Mutating a helical minibinder against a Eubacteriales metal-binding protein

The binder covered a largely nonpolar surface where a helix of the target, a metal-binding protein from Eubacteriales, lay beside several strands. All structures and outcomes here were computed, so scoring above or below another design reflects predicted binding, not a measurement.

Target sequence: MYRTEVKVAALPVAEWMKRYCFPGRFLDSCKQCPDYGRVWSCPPGVPEAGDYLGAYRMAHIIGVKVLYDDGERARALRSPKEAETVRQETYGVVKKALLEALLAFERVSPGAVTVAAGRCEQCEVCTRLQDLPCQRPERMRYSFSAFGFDLTALAKEQLGMDLLWAGEGLPEYNVAIAAFLTR

Starting binder, 67 residues: DEEEEEEEFEELLDTLRFTDDPELRRRAKRRKFREFLRVWRRYRFGNDDRLDEYWARFIQAFLRAAE

The binder's second helix lay mainly against the target's F105 and V108, while its third ran along the strand bearing V6 and V8 and reached A97 and A101. Every mutation was made in the binder, on the best design so far.

The first mutant changed Q to N at position 60, where the glutamine hydrogen-bonded to the backbone of the target's T4 and touched V6. It scored level with the start and was not kept. The shorter amide still bonded to T4 and touched V6, apparently doing the same job.

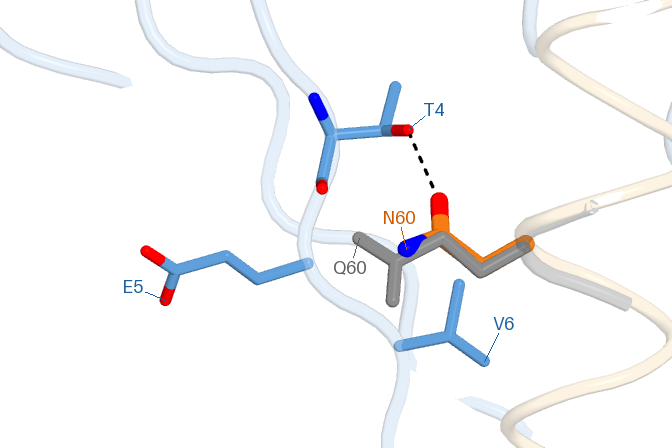
Q to N at position 60 near the target's T4, E5 and V6, with the old side chain gray, the new one orange and target residues blue. These views use one predicted model apiece and draw its polar contacts as dashes; only those that persist from model to model count as bonds in the text.

The next mutant combined Q to N at position 60 with N to S at 47 and D to V at 52. N47 had grazed the target's M58, and D52 had rested on V8 and A9. Again the score hardly moved. The serine made no lasting contact and the valine kept only V8, suggesting that the lost contacts mattered little.

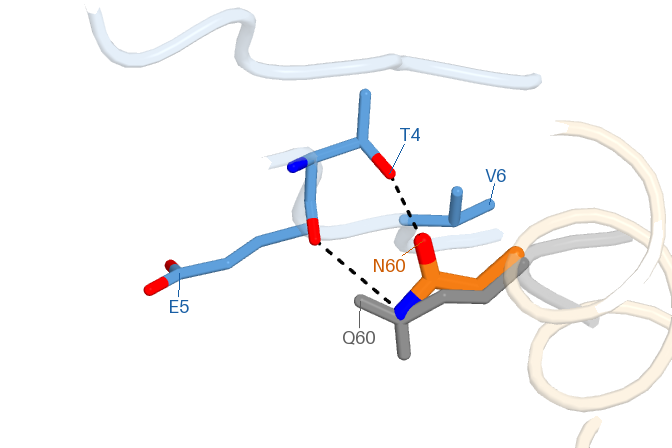
Q to N at position 60, with the target's T4, E5 and V6.

Three phenylalanines were then replaced: F to W at position 36, F to M at 58 and F to I at 62. The first two had touched the target's F105, and the third A101. This mutant scored on a par with the start. W36 and I62 kept their partners while M58 lost contact, so these sites seemed to tolerate other nonpolar shapes.

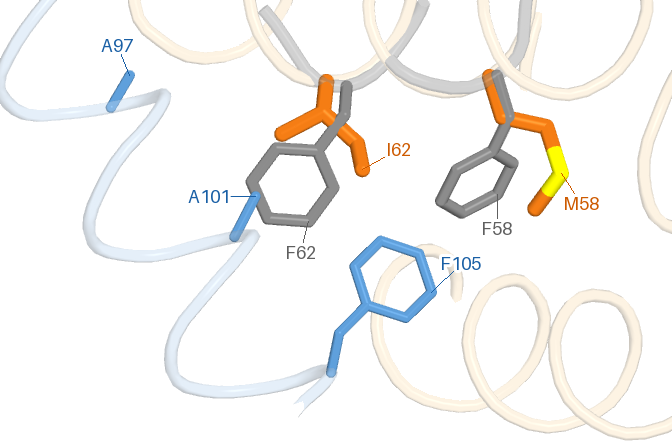
F to I at position 62 and F to M at 58, with the target's A97, A101 and F105.

Another mutant carried R to E at position 41, D to L at 52 and L to D at 63. The old residues had met the target's V108, V8 and A9, and V64 and A97, respectively. It scored below the start, and no reliable pose emerged. Burying an aspartate among nonpolar groups at 63 was a plausible cause, though the mutations were not separated.

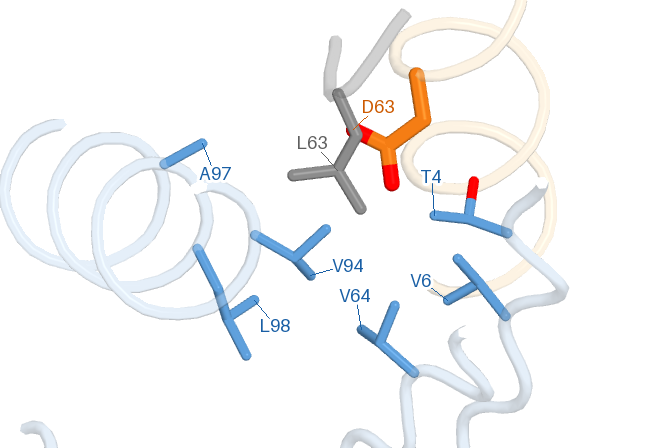
L to D at position 63, overlaid on the earlier pose, with the target's T4, V6, V64, V94, A97 and L98.

D to V at position 52 was next paired with Q to Y at 60, altering the residues beside the target's V8 and A9 and its T4 and V6. The pair scored below the start, with an uncertain placement. Since V52 had been tolerated earlier, suspicion fell on the tyrosine, perhaps too bulky for a site that suited small amides.

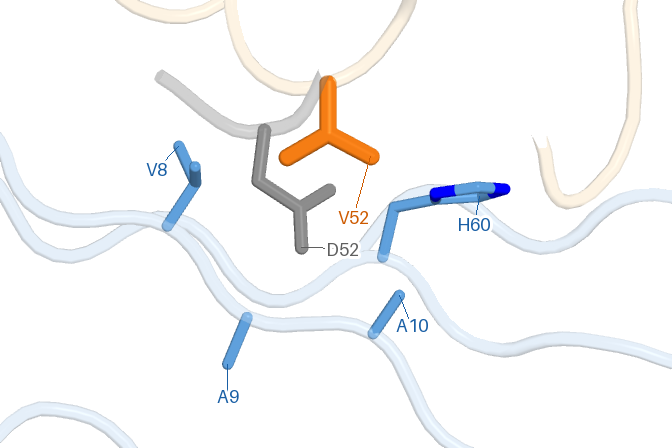
D to V at position 52, with the target's V8, A9, A10 and H60.

W to M at position 55 came with E to L at 67. The tryptophan had spanned the target's V8, H60, F105 and F180, and the glutamate had touched M1. The score was essentially unchanged, although the binder shifted. M55 kept only the target's H60, but L67 reached V64 and A97, and the binder's D52 formed a salt bridge with R57. These gains may have offset the lost ring.

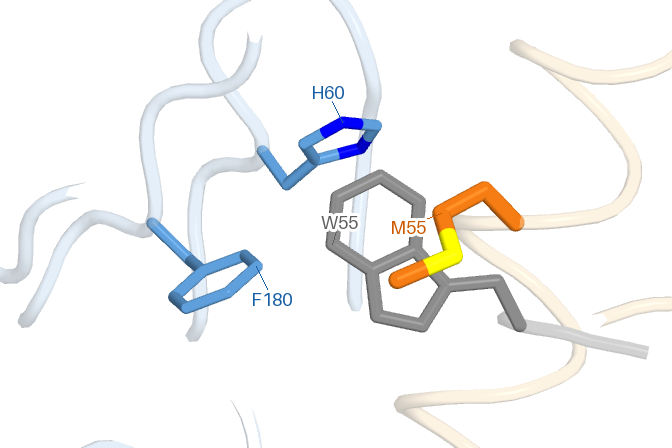
W to M at position 55, with the old binder overlaid on the new pose, beside the target's H60 and F180.

Still on the starting design, a mutant combined D to R at position 52, Q to N at 60 and L to I at 63. These sites faced the target's V8 and A9, T4 and V6, and V64 and A97. It scored above the start and became the best design so far. R52 kept its neighbors, N60 hydrogen-bonded to T4, and I63 additionally reached V94. Because N60 alone had changed little, the gain probably involved the arginine or a closer fit of the branched isoleucine.

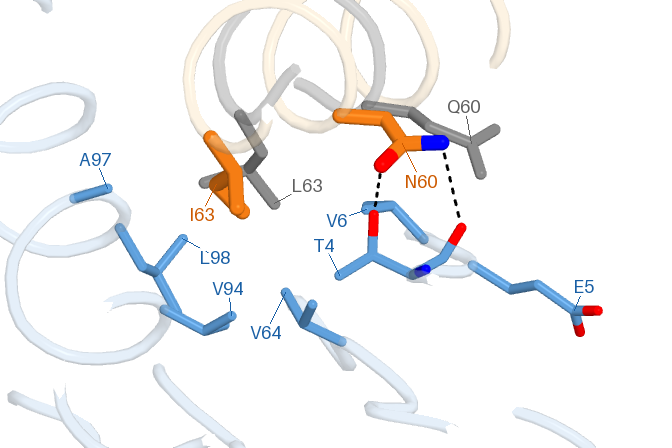
L to I at position 63 and Q to N at 60, with the target's T4, E5, V6, V64, V94, A97 and L98.

A single mutation followed, A to H at position 56, where the alanine touched the target's V6. This mutant scored far above the best design so far and replaced it. The histidine stayed against V6 and hydrogen-bonded to its backbone, while the binder's W40 gained contacts with the target's H60, S109 and F180. An exposed strand edge offers backbone partners that a methyl group cannot use, which may explain the advantage of a larger, polar ring.

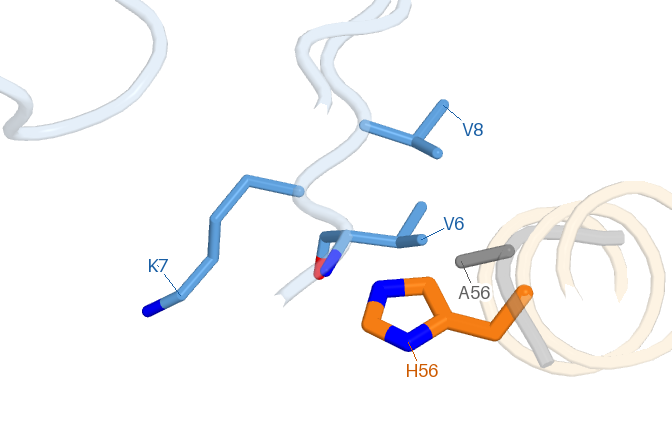
A to H at position 56, with the target's V6, K7 and V8.

W to M at position 55 was then tried with R to N at 38 and E to Q at 67. R38 had no lasting contact, W55 lay among the target's V8, H60, L102, F105 and F180, and E67 touched M1 and bonded to Y2. The score fell far below that of the best design so far. The binder shifted, M55 lost V8 and L102, and the binder's F33 and L37 left F105. Losing the ring may have cost more here than earlier, when L67 had supplied new packing, but its effect was not isolated.

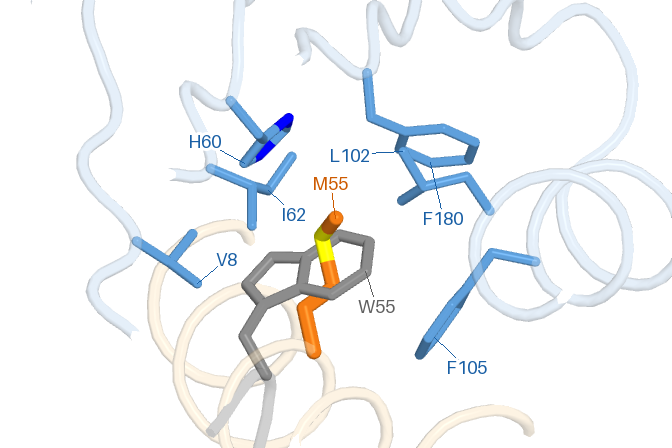
W to M at position 55, with the target's V8, H60, I62, L102, F105 and F180.

In the second helix, F to I at position 33 was paired with R to A at 34. F33 had touched the target's F105 and V108, while R34 had no stable partner. The mutant scored above the best design so far, and both mutations were carried forward. I33 kept only V108 and A34 made no lasting contact, so the contacts did not explain the gain.

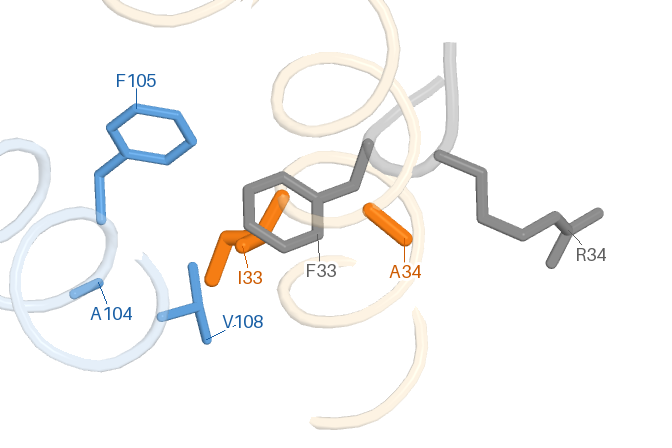
F to I at position 33 and R to A at 34, with the target's A104, F105 and V108.

The next mutant changed F to H at position 36 and H to A at 56, residues that lay on the target's F105 and V6, respectively. It scored far below the best design so far. H36 lost F105, and although A56 still touched V6, the binder's W40 left the target's H60 and F180. Both a more polar ring at 36 and a smaller residue at 56 could have loosened the fit.

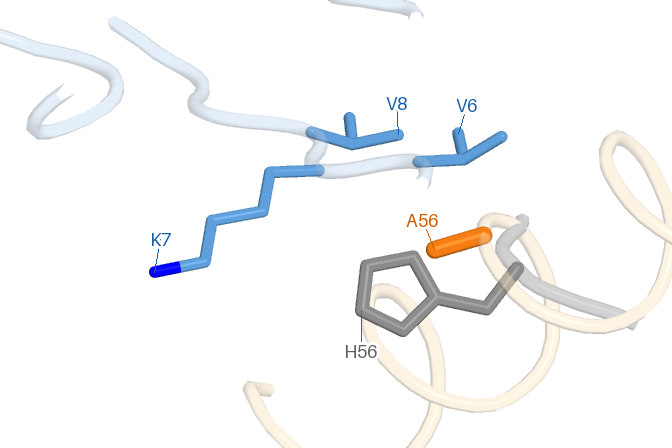
H to A at position 56, with the target's V6, K7 and V8.

H to A at position 56, beside the target's V6, was also combined with L to M at 37, where the leucine touched F105 and V108. This pair, too, landed far below the best design so far. M37 kept only V108, and the binder's R44 lost its contacts with the target's H60 and T182. Given the earlier gain from histidine alone, its removal was the likelier cause.

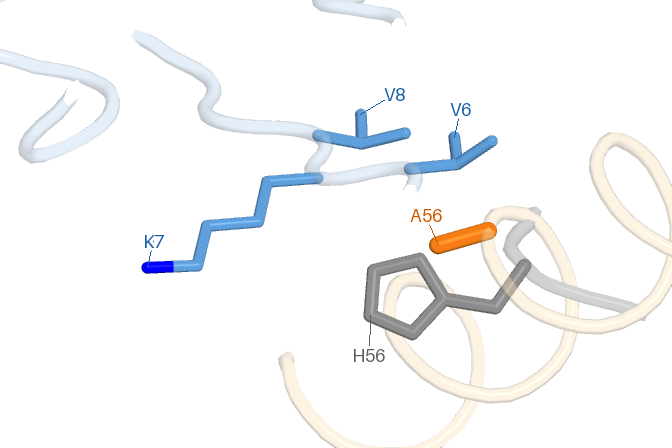
H to A at position 56, beside the target's V6, K7 and V8.

Another combination joined H to A at position 56 with R to E at 31 and W to Y at 40. H56 had touched the target's V6, R31 had no lasting partner, and W40 had covered H60, F105, F180 and T182. The result was far below the best design so far. The binder shifted and Y40 held no stable contact. The smaller ring may have filled the site poorly, though losing H56 could itself explain the drop.

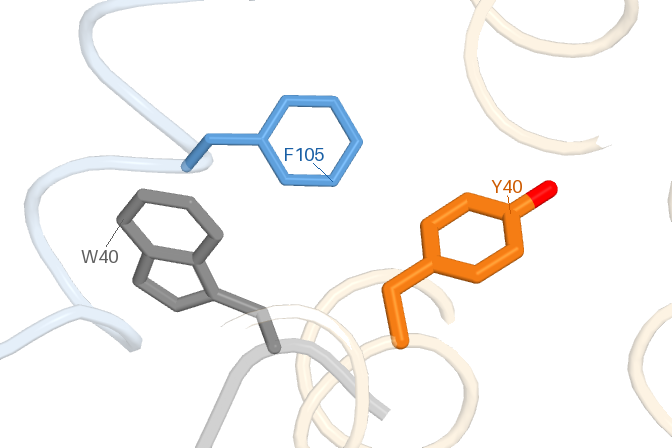
W to Y at position 40, with the old binder overlaid on the new pose, beside the target's F105.

R to H at position 52 was tested alone, replacing an arginine that lay on the target's V8. The two designs scored about equally, and arginine stayed. The histidine touched V8 and bonded to its backbone, so an added hydrogen bond was evidently no guarantee of a gain.

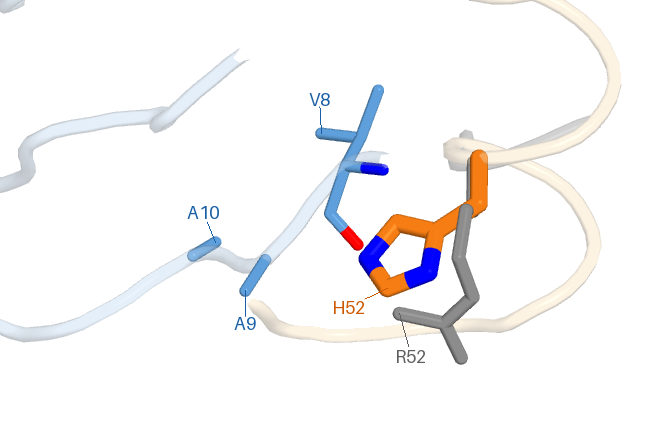
R to H at position 52, with the target's V8, A9 and A10.

L to M at position 37 was next paired with E to Q at 67. L37 had touched the target's F105 and V108, while E67 touched M1 and bonded to Y2. The mutant matched the best design so far without displacing it. Both new residues preserved these contacts, as might be expected of similar side chains. This pointed further toward other mutations as the causes of the earlier drops involving M37 or Q67.

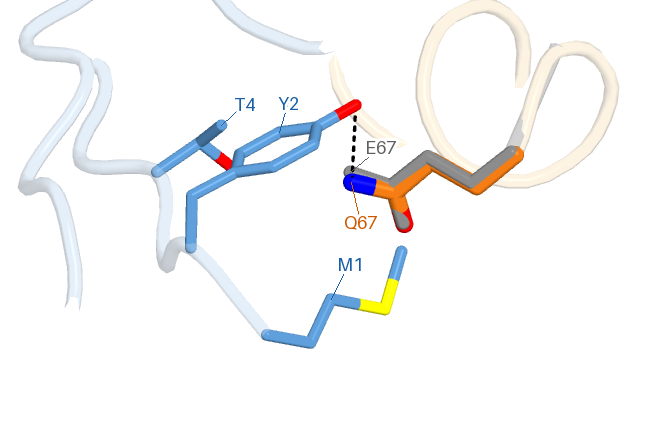
E to Q at position 67, with the target's M1, Y2 and T4.

A further mutant carried V to M at position 39, G to S at 46 and Y to L at 54. Only the loop glycine had been near the target, brushing A10, M58 and H60. The score came out far below the best design so far. Contacts at all three sites were unchanged and offered no explanation. The binder's own packing or loop shape may have suffered.

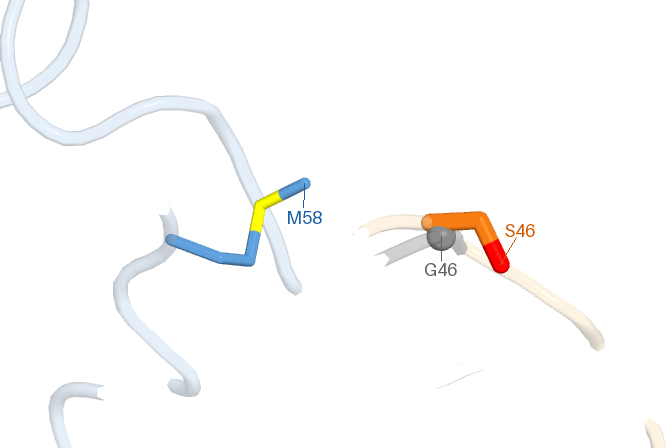
G to S at position 46, with the target's M58.

F to H at position 36, W to Y at 40 and E to Q at 67 were then combined. F36 had lain on the target's F105, W40 on H60, F105, F180 and T182, and E67 on M1 and Y2. This mutant scored far below the best design so far and could not be placed reliably. Since H56 was retained and Q67 had been tolerated, the loss probably came from one or both ring substitutions.

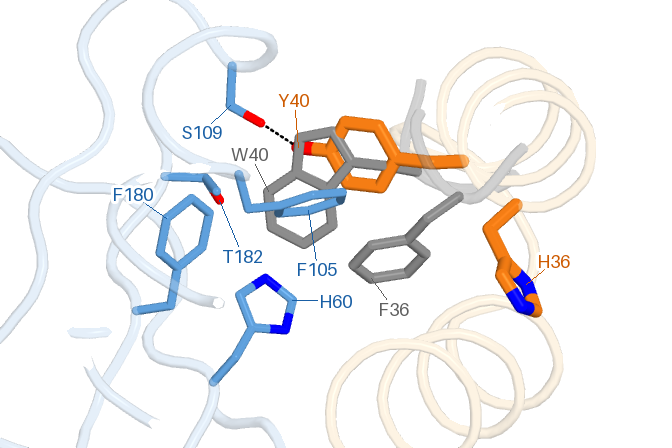
W to Y at position 40 and F to H at 36, with the target's H60, F105, S109, F180 and T182.

The best design overall carried I33, A34, R52, H56, N60 and I63. It scored far above the start, with a confidently predicted interface.

Final binder: DEEEEEEEFEELLDTLRFTDDPELRRRAKRRKIAEFLRVWRRYRFGNDDRLREYWHRFINAFIRAAE

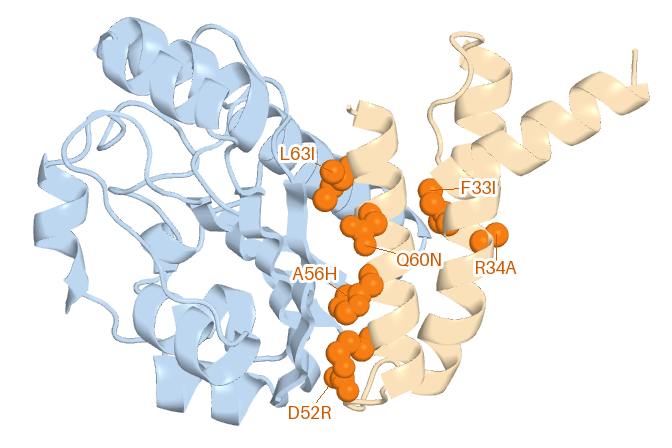
The final complex, with the target pale blue, the binder pale orange and side chains that differ from the start as orange spheres.

The predictions favored broad nonpolar coverage of this target. The binder's W40 and W55 lay over the target's H60 and F180, nonpolar residues at 33, 36 and 37 covered F105 and V108, and I59, F62 and I63 extended the contact to L98, A101 and V94. The clearest single preference was for histidine over alanine at binder position 56, beside the target's V6, although its backbone hydrogen bond was not evident in the final model. Position 52 accepted varied side chains, and 60 accepted either amide.

The predictions argued against alanine at binder position 56 and, on evidence from combined mutations, against smaller residues at 40 or 55, histidine at 36, tyrosine at 60 and aspartate at 63. They also favored caution in changing V39, G46 and Y54 together, even though these binder residues scarcely met the target.